Antibody Fv variants against ArsC2

The target is the bacterial arsenate-mycothiol transferase ArsC2: MTKILILCTGNTCRSQMAEGFLKSFDSELEVYSAGVKPESMVNPNAIKVMNELGIDISGGKPQDVNEFIKDSFDYVITVCDNAKETCPVFLGDVKEQLHIGFEDPADAAGTDEEILSVFRKIRDEIKVEFTRFYRGKIKNQDG

The starting Fv, numbered sequentially along each chain, is: VH: QVQLVQSGAEVKKPGASVKVSCKAFGYTFTDYFIHWVRQAPGQGLEWVGWINAYNGKTNYAQKFQGRVTMTRDTSISTAYMELSRLRSDDTAVYYCARTEHAQGAFDIWGQGTMVTVSS VL: DIQMTQSPSSVSASVGDRVTIACRASESFYHGLNWYQQRPGKAPQLLIYATKELESGVPSRFSGSGSGTDFTLTINSLQPEDFATYYCQQMDDRLATFGGGTKLEIK

Predicted structure:
Amino acid sequence: MTKILILCTGNTCRSQMAEGFLKSFDSELEVYSAGVKPESMVNPNAIKVMNELGIDISGGKPQDVNEFIKDSFDYVITVCDNAKETCPVFLGDVKEQLHIGFEDPADAAGTDEEILSVFRKIRDEIKVEFTRFYRGKIKNQDG
Amino acid sequence: QVQLVQSGAEVKKPGASVKVSCKAFGYTFTDYFIHWVRQAPGQGLEWVGWINAYNGKTNYAQKFQGRVTMTRDTSISTAYMELSRLRSDDTAVYYCARTEHAQGAFDIWGQGTMVTVSS
Amino acid sequence: DIQMTQSPSSVSASVGDRVTIACRASESFYHGLNWYQQRPGKAPQLLIYATKELESGVPSRFSGSGSGTDFTLTINSLQPEDFATYYCQQMDDRLATFGGGTKLEIK
């Protein structure tokens, strides 16, 4: 059973949405997400835009990456925007470490609808990149 | 008070082995990694490797593969680095340092252990 | 392995000066860069982590910046206690690498 950890700073938006997508792709995956400065709750806008695709992440809980340092993973994936922020390091037991970066939608400003538009854009980018990861790394279609 | 306290200076002949200890105080030893870093006289810092204090897994710099062994004893919160088949160019101060997993930075350092290899 | 090249290898400056130390990686990495200060005869001390975050107790005259392959440590208004050797360090693929060091000397 493939075990995957997705890392971000706050674990409220990007990593929660990515976790939601991977779980929706394959119930046999063991998927977790965490942050270095976890917030208290999943971002309500992330929950809303994922619900538009029929994926419920409202039960998610932001978690500290240090709670996972004693576990073993097949993949650890950082999703921070390296151009604007520093991604956390994972020193635990991992077979392959990857980086798939996205802008932080929590930085969006404007009307409620303008903010949701940013969340939808980032959600869709996450879907594309994590579908590609799943098909390329997990399902490996070369054989 | 969080600190790392290392064993005393060692003088060794070429071909011998040395084992340096690093005892942790003031924090939960198994929640962090211990890294070893050496510094030859007048030279910069050189990373040797790490040990996961919880499960004992290790990772060594390629230069030291086959000559270094890192271990720990969780009952006394102590990490060890053993370097075998010593050469004169292994003469250095050997530091242990703690790292917090998410940042990859060495926030607490031991005082250093001078290892002198001379014939 | 990623190699870290520090420049200059030494710099002479006066109290009150502004000094910038560079650290360049041989290839991009996604994690932050760390900076250490080492006074003669002492263990290194963490100064800056995650590229720009000051360790607790570090004066605000220190700052870090950079991304990708190019990073800098800046010291504004040098004090007598700042004359030391400075090292950058990165952690990628579970391997640590230090730069060669920059010795900051009083002019």

All structures and binding outcomes here are computed predictions, not measurements.

Swapping in light-chain Tyr30→His and His31→Tyr is predicted to weaken binding. In the starting design, Tyr30 pairs backbone to backbone with target Cys87, and His31 hydrogen-bonds to the backbone of target Pro88. The mutant cannot be placed reliably, so the cause is unclear, and the start remains the running best.

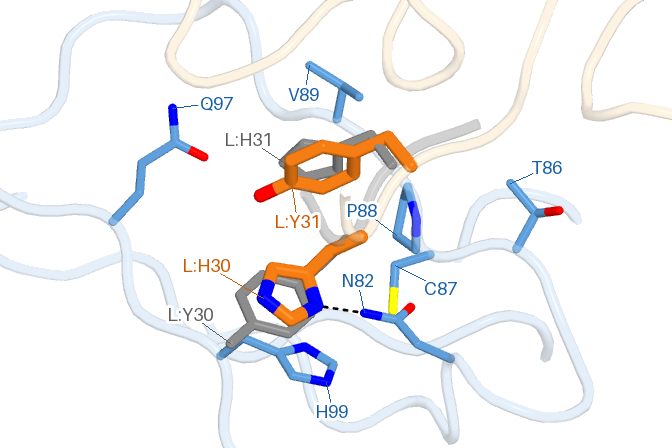
Light-chain Tyr30→His and His31→Tyr near target Cys87, Pro88 and Val89, with old side chains gray, new ones orange and target residues blue. Dashes in these pictures mark polar contacts in a single prediction; the text follows the consensus of the predictions, so the two can differ.

The heavy-chain His101→Met, light-chain Tyr30→Gln mutant is predicted to bind about as well. Met101 keeps contact with target Ile69 and adds a backbone hydrogen bond to Leu91, while Gln30 loses target Asn82 and Cys87. Gain and loss may cancel, and neither mutation is kept.

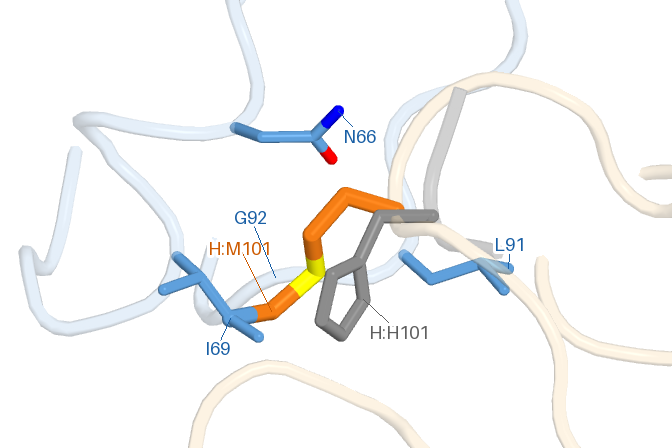
Heavy-chain His101→Met beside target Ile69 and Leu91.

For heavy-chain Gly104→Pro with light-chain Tyr30→Asp, the computed verdict is worse binding. Gly104 only grazes target Val89 and Leu91, whereas Tyr30 rests against target Asn82 and His99. With no dependable structure for the mutant, neither change can be singled out.

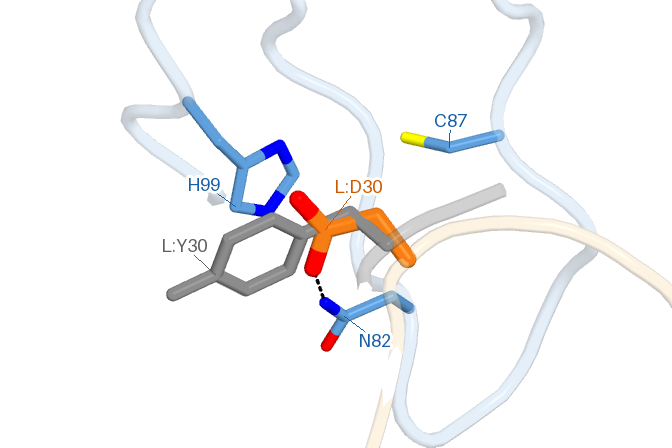
Light-chain Tyr30→Asp beside target Asn82, Cys87 and His99.

Introducing heavy-chain Tyr54→Glu and His101→Lys is expected to give a weaker binder. The original rings lie against target Lys70 and Ile69, respectively. Flexible, charged replacements may cover that surface poorly, although the mutant's placement is too uncertain to tell.

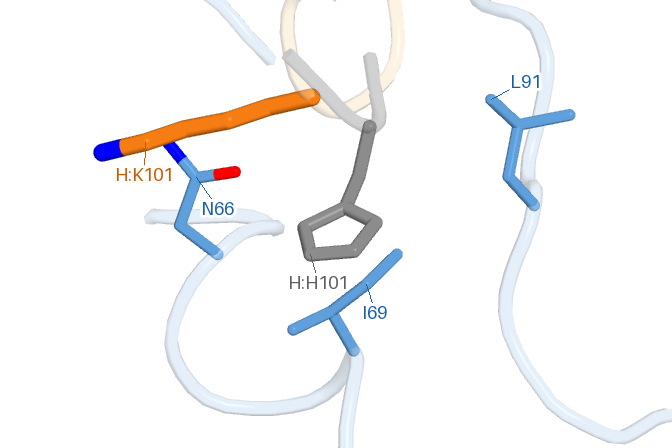
Heavy-chain His101→Lys near target Asn66, Ile69 and Leu91.

The heavy-chain Asn52→Phe, light-chain Tyr30→His mutant is predicted to bind far better. Where Asn52 hardly reaches target Ile69, Phe52 covers both Ile69 and Lys70, plausibly burying their aliphatic carbons. His30 retains the tyrosine's contacts and also packs against target Cys87. Light-chain Arg94 meanwhile settles against target Leu91 and moves its hydrogen bond from the backbone of Val94 to that of Gly92. The credit cannot be divided, and both mutations enter the running best.

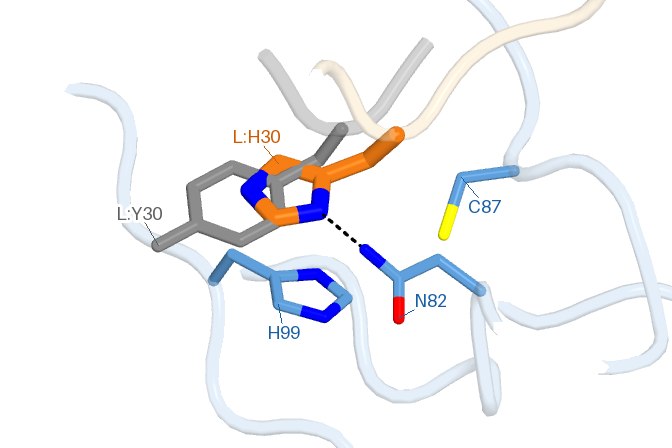
Light-chain Tyr30→His beside target Asn82, Cys87 and His99.

With heavy-chain Gly104→Arg and light-chain Gly32→Ile, predicted binding worsens sharply. The glycines just brush target Val89 and Thr86, respectively. Bulky replacements might crowd the interface or distort the antibody loops, but no reliable structure confirms this.

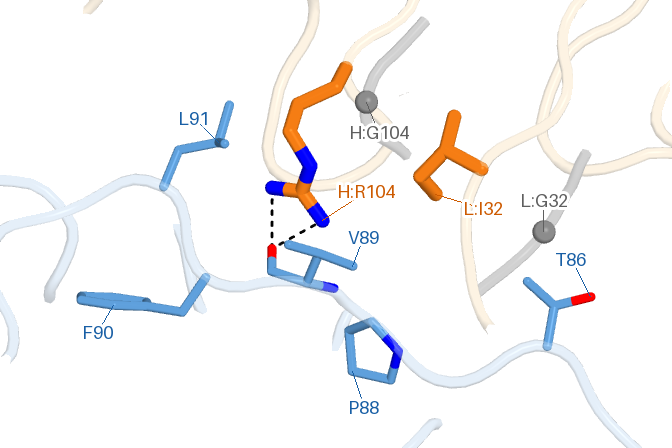
Heavy-chain Gly104→Arg and light-chain Gly32→Ile near target Thr86, Val89 and Leu91.

Swapping in heavy-chain Ala102→Asn and light-chain Arg94→Met is predicted to leave a much weaker binder. Ala102 sits against target Val36 and pairs with the Val89 backbone, a spot that may disfavor a larger polar group. Methionine also lacks arginine's side-chain hydrogen-bond donors. Both explanations are tentative, since the mutant has no trustworthy binding geometry.

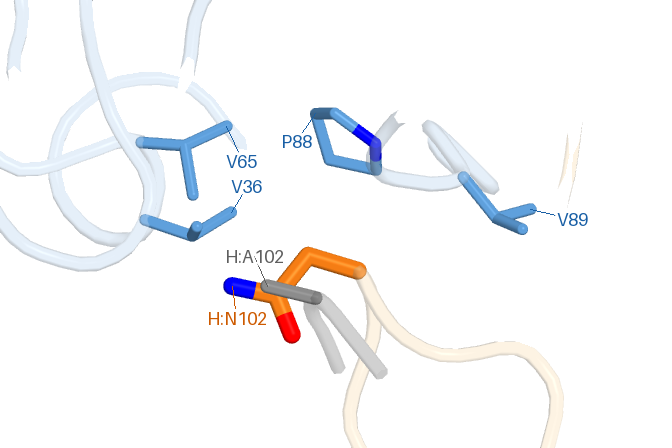
Heavy-chain Ala102→Asn near target Val36, Val65 and Val89.

The heavy-chain Lys57→Arg, light-chain Arg94→Lys mutant binds better in the prediction. Position 57 trades its salt bridge with target Asp93 for a hydrogen bond to the Leu91 backbone, lying along Gly92 and Asp93. Lys94 preserves the contacts with target Leu91 and Gly92. The visible change is at 57, though either mutation could contribute, and both join the running best.

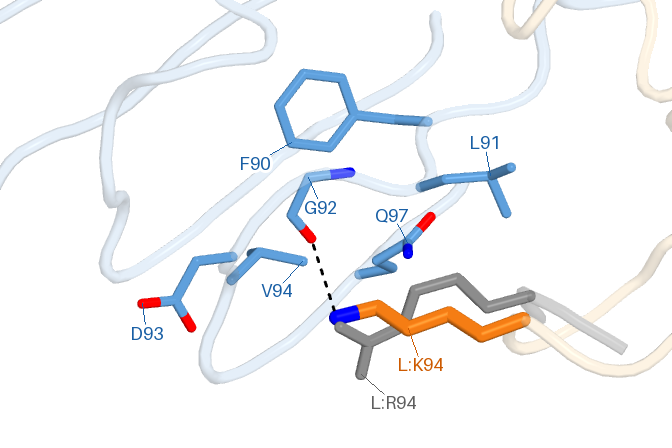
Light-chain Arg94→Lys near target Leu91, Gly92 and Asp93.

For heavy-chain Phe33→Tyr and Thr99→Ile, the modelled verdict is weaker binding. Tyr33 gains a hydrogen bond to the target Leu91 backbone but loses Ile69. Ile99 presses against target Leu91, while light-chain Lys94 stops doing so. Extra bulk around this leucine may displace useful contacts.

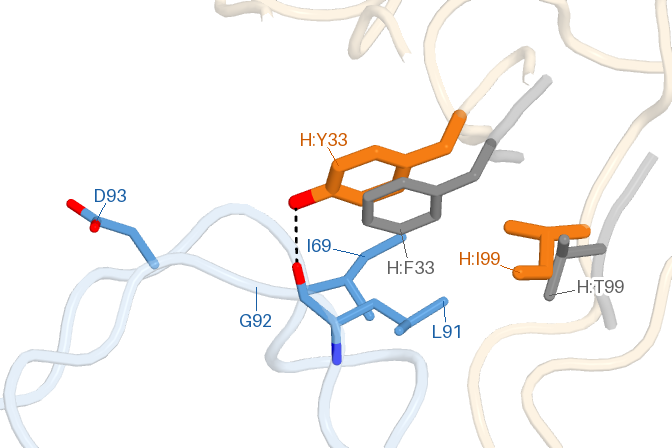
Heavy-chain Phe33→Tyr and Thr99→Ile near target Ile69 and Leu91.

Introducing heavy-chain Phe52→His and His101→Val is expected to weaken binding. His52 hydrogen-bonds to the target Ile69 backbone but gives up Lys70. Val101 forfeits a hydrogen bond to target Asn66 while reaching Val65, Phe90 and the Leu91 backbone, and heavy-chain Arg57 exchanges its backbone bond for a salt bridge. The new contacts apparently do not repay the losses.

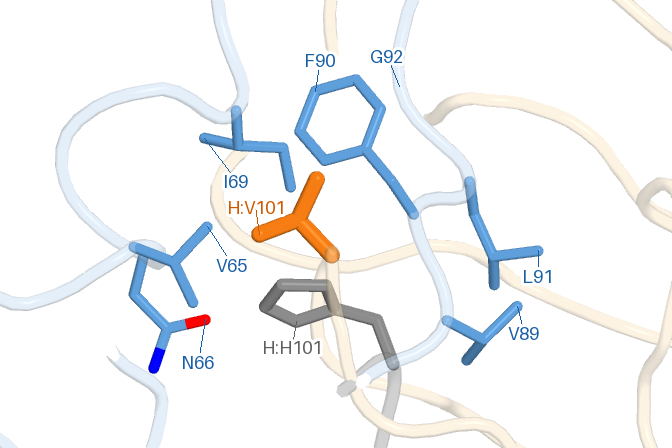
Heavy-chain His101→Val among target Val65, Asn66, Ile69 and Phe90.

The heavy-chain His101→Val, light-chain His30→Arg mutant is predicted to bind about as well as the running best. Arg30 adds a hydrogen bond to target Thr78, but Val101 loses the one to target Asn66, and light-chain His31 releases the target backbone. These changes may offset each other, and the pair is not carried forward.

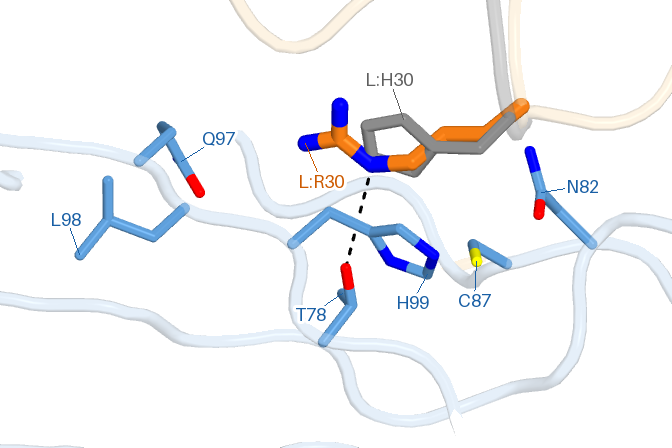
Light-chain His30→Arg near target Thr78, Asn82, Cys87 and His99.

With heavy-chain Phe33→Ile and Ala102→Leu, computed binding is far worse. Ile33 keeps target Leu91 but loses Ile69, while Leu102 retains alanine's contacts and extends to target Val65. Losing the ring or overfilling the space at 102 could be responsible, though the contacts hardly explain so large a drop.

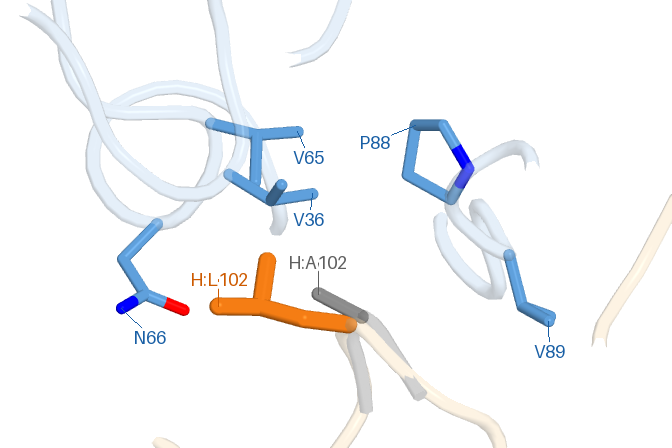
Heavy-chain Ala102→Leu near target Val36, Val65 and Val89.

Swapping in heavy-chain Thr30→Gln and light-chain His30→Leu is predicted to leave a roughly equal binder. Gln30 stays at the fringe of target Lys70, and Leu30 reproduces histidine's contacts, including the backbone bond to target Cys87. That light-chain position apparently needs no ring. Neither mutation is kept.

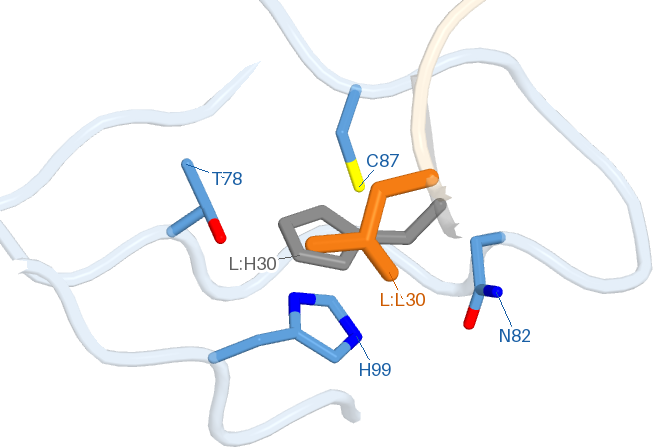
Light-chain His30→Leu beside target Asn82, Cys87 and His99.

The heavy-chain Tyr54→Phe, light-chain Ala50→Tyr mutant is predicted to bind far worse. Phe54 still leans on target Lys70. Whereas Ala50 only skims target Thr86, Tyr50 meets target Val36, Thr86 and Pro88 and hydrogen-bonds to the Cys87 backbone. These added contacts do not explain the decline; crowding or the missing hydroxyl at 54 might.

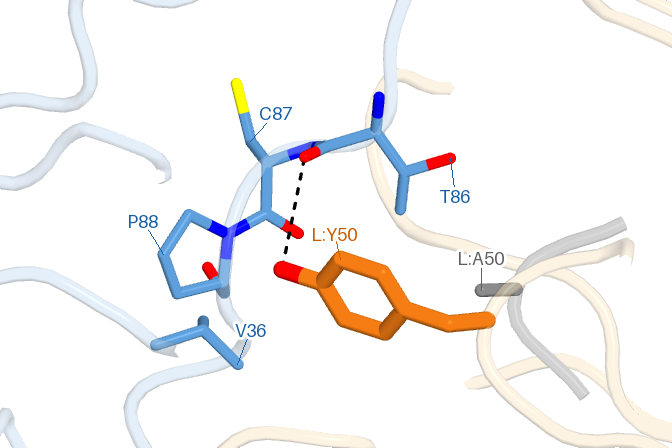
Light-chain Ala50→Tyr near target Val36, Thr86, Cys87 and Pro88.

For light-chain His30→Arg and Gly32→Pro, the computed verdict is improved binding. Arg30 again reaches target Thr78, and Pro32 makes firmer contact with target Thr86. Heavy-chain Trp50 and His101 gain contacts at target Leu91, although heavy-chain Phe33 leaves target Ile69 and light-chain His31 loses its hydrogen bonds to the target backbone. Proline may stiffen the loop helpfully, but it is not tested alone. Both mutations enter the running best.

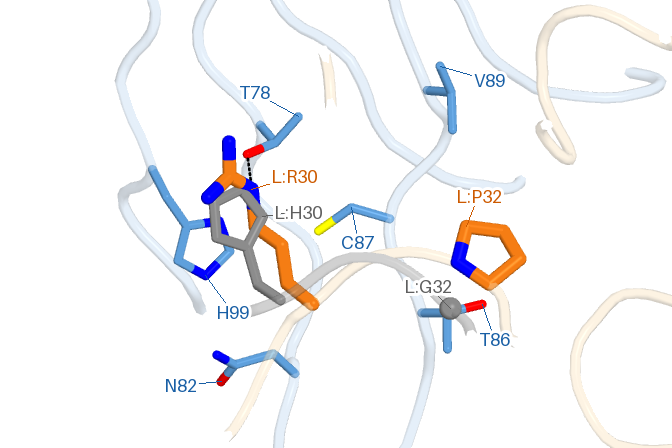
Light-chain His30→Arg and Gly32→Pro near target Thr78, Thr86 and Cys87.

Introducing heavy-chain His35→Tyr and Phe52→Gln is expected to give a much weaker binder. Tyr35, like histidine, scarcely meets target Leu91. Gln52 replaces packing against target Ile69 and Lys70 with a hydrogen bond to the Ile69 backbone, and heavy-chain Trp50 and Arg57 lose their hold on target Leu91. As with His52, a polar contact seems a poor substitute for the phenyl ring, though Tyr35 may share the blame.

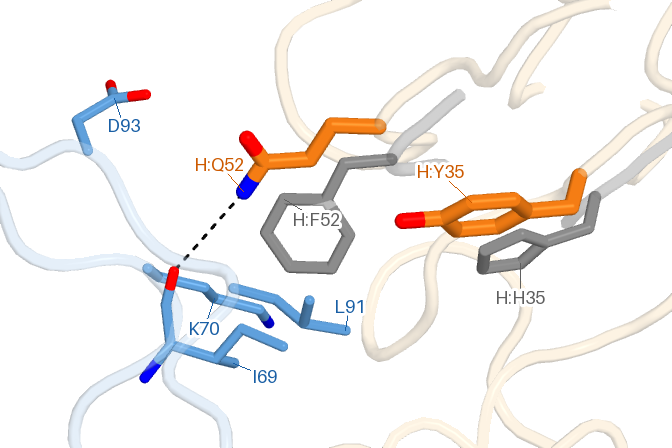
Heavy-chain His35→Tyr and Phe52→Gln near target Ile69, Lys70 and Leu91.

The heavy-chain Asp31→Thr, light-chain Asp92→Arg mutant binds far worse in the prediction. Thr31 cannot maintain the salt bridge to target Lys70, and Arg92 loses even aspartate's glancing contact with target Val89 and Leu91. Neighboring light-chain Asp93 also lets go of target Phe90 and Gln97. Removing either acidic side chain could be the cause.

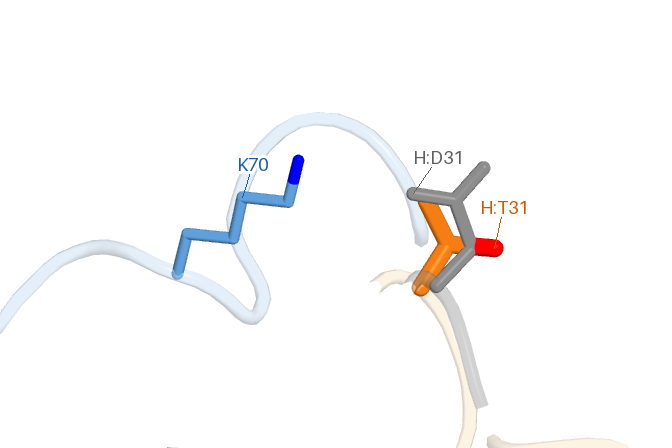
Heavy-chain Asp31→Thr beside target Lys70.

The best design overall carries heavy-chain Asn52→Phe and Lys57→Arg with light-chain Tyr30→Arg, Gly32→Pro and Arg94→Lys. Its interface is modelled with confidence, and it is predicted to bind far better than the start. Its sequence is: VH: QVQLVQSGAEVKKPGASVKVSCKAFGYTFTDYFIHWVRQAPGQGLEWVGWIFAYNGRTNYAQKFQGRVTMTRDTSISTAYMELSRLRSDDTAVYYCARTEHAQGAFDIWGQGTMVTVSS VL: DIQMTQSPSSVSASVGDRVTIACRASESFRHPLNWYQQRPGKAPQLLIYATKELESGVPSRFSGSGSGTDFTLTINSLQPEDFATYYCQQMDDKLATFGGGTKLEIK

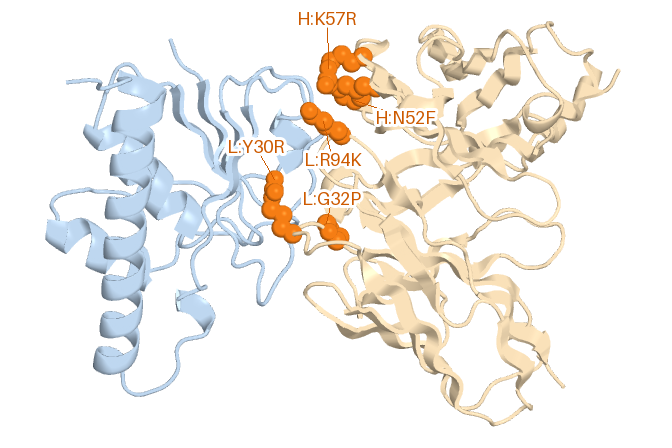
The final complex, with the target pale blue, the binder pale orange and side chains that differ from the start as orange spheres.

The predictions favor a binder that covers target Ile69 and Leu91 with nonpolar surface and hydrogen-bonds to the backbone between Cys87 and Leu91. Heavy-chain Phe33 and Trp50 and light-chain Met91 surround that leucine. Heavy-chain Phe52 spans target Ile69 and Lys70, with heavy-chain Tyr54 against the lysine and Asp31 pairing with its charge. Heavy-chain Arg57, His101 and the small Ala102 bond to the target backbone, as does light-chain Asp93. Light-chain position 30 accepts varied side chains that preserve its backbone pairing with target Cys87, and the favored combination is arginine there with proline at 32.

Because the mutations come in pairs, individual preferences remain inferences. The predictions argue against polar replacements for heavy-chain Phe52, substitutions at heavy-chain Phe33, added bulk at heavy-chain 102 and 104 or light-chain 50, and removing heavy-chain Asp31 and light-chain Asp92 together. Extra contacts alone are no assurance of better predicted binding.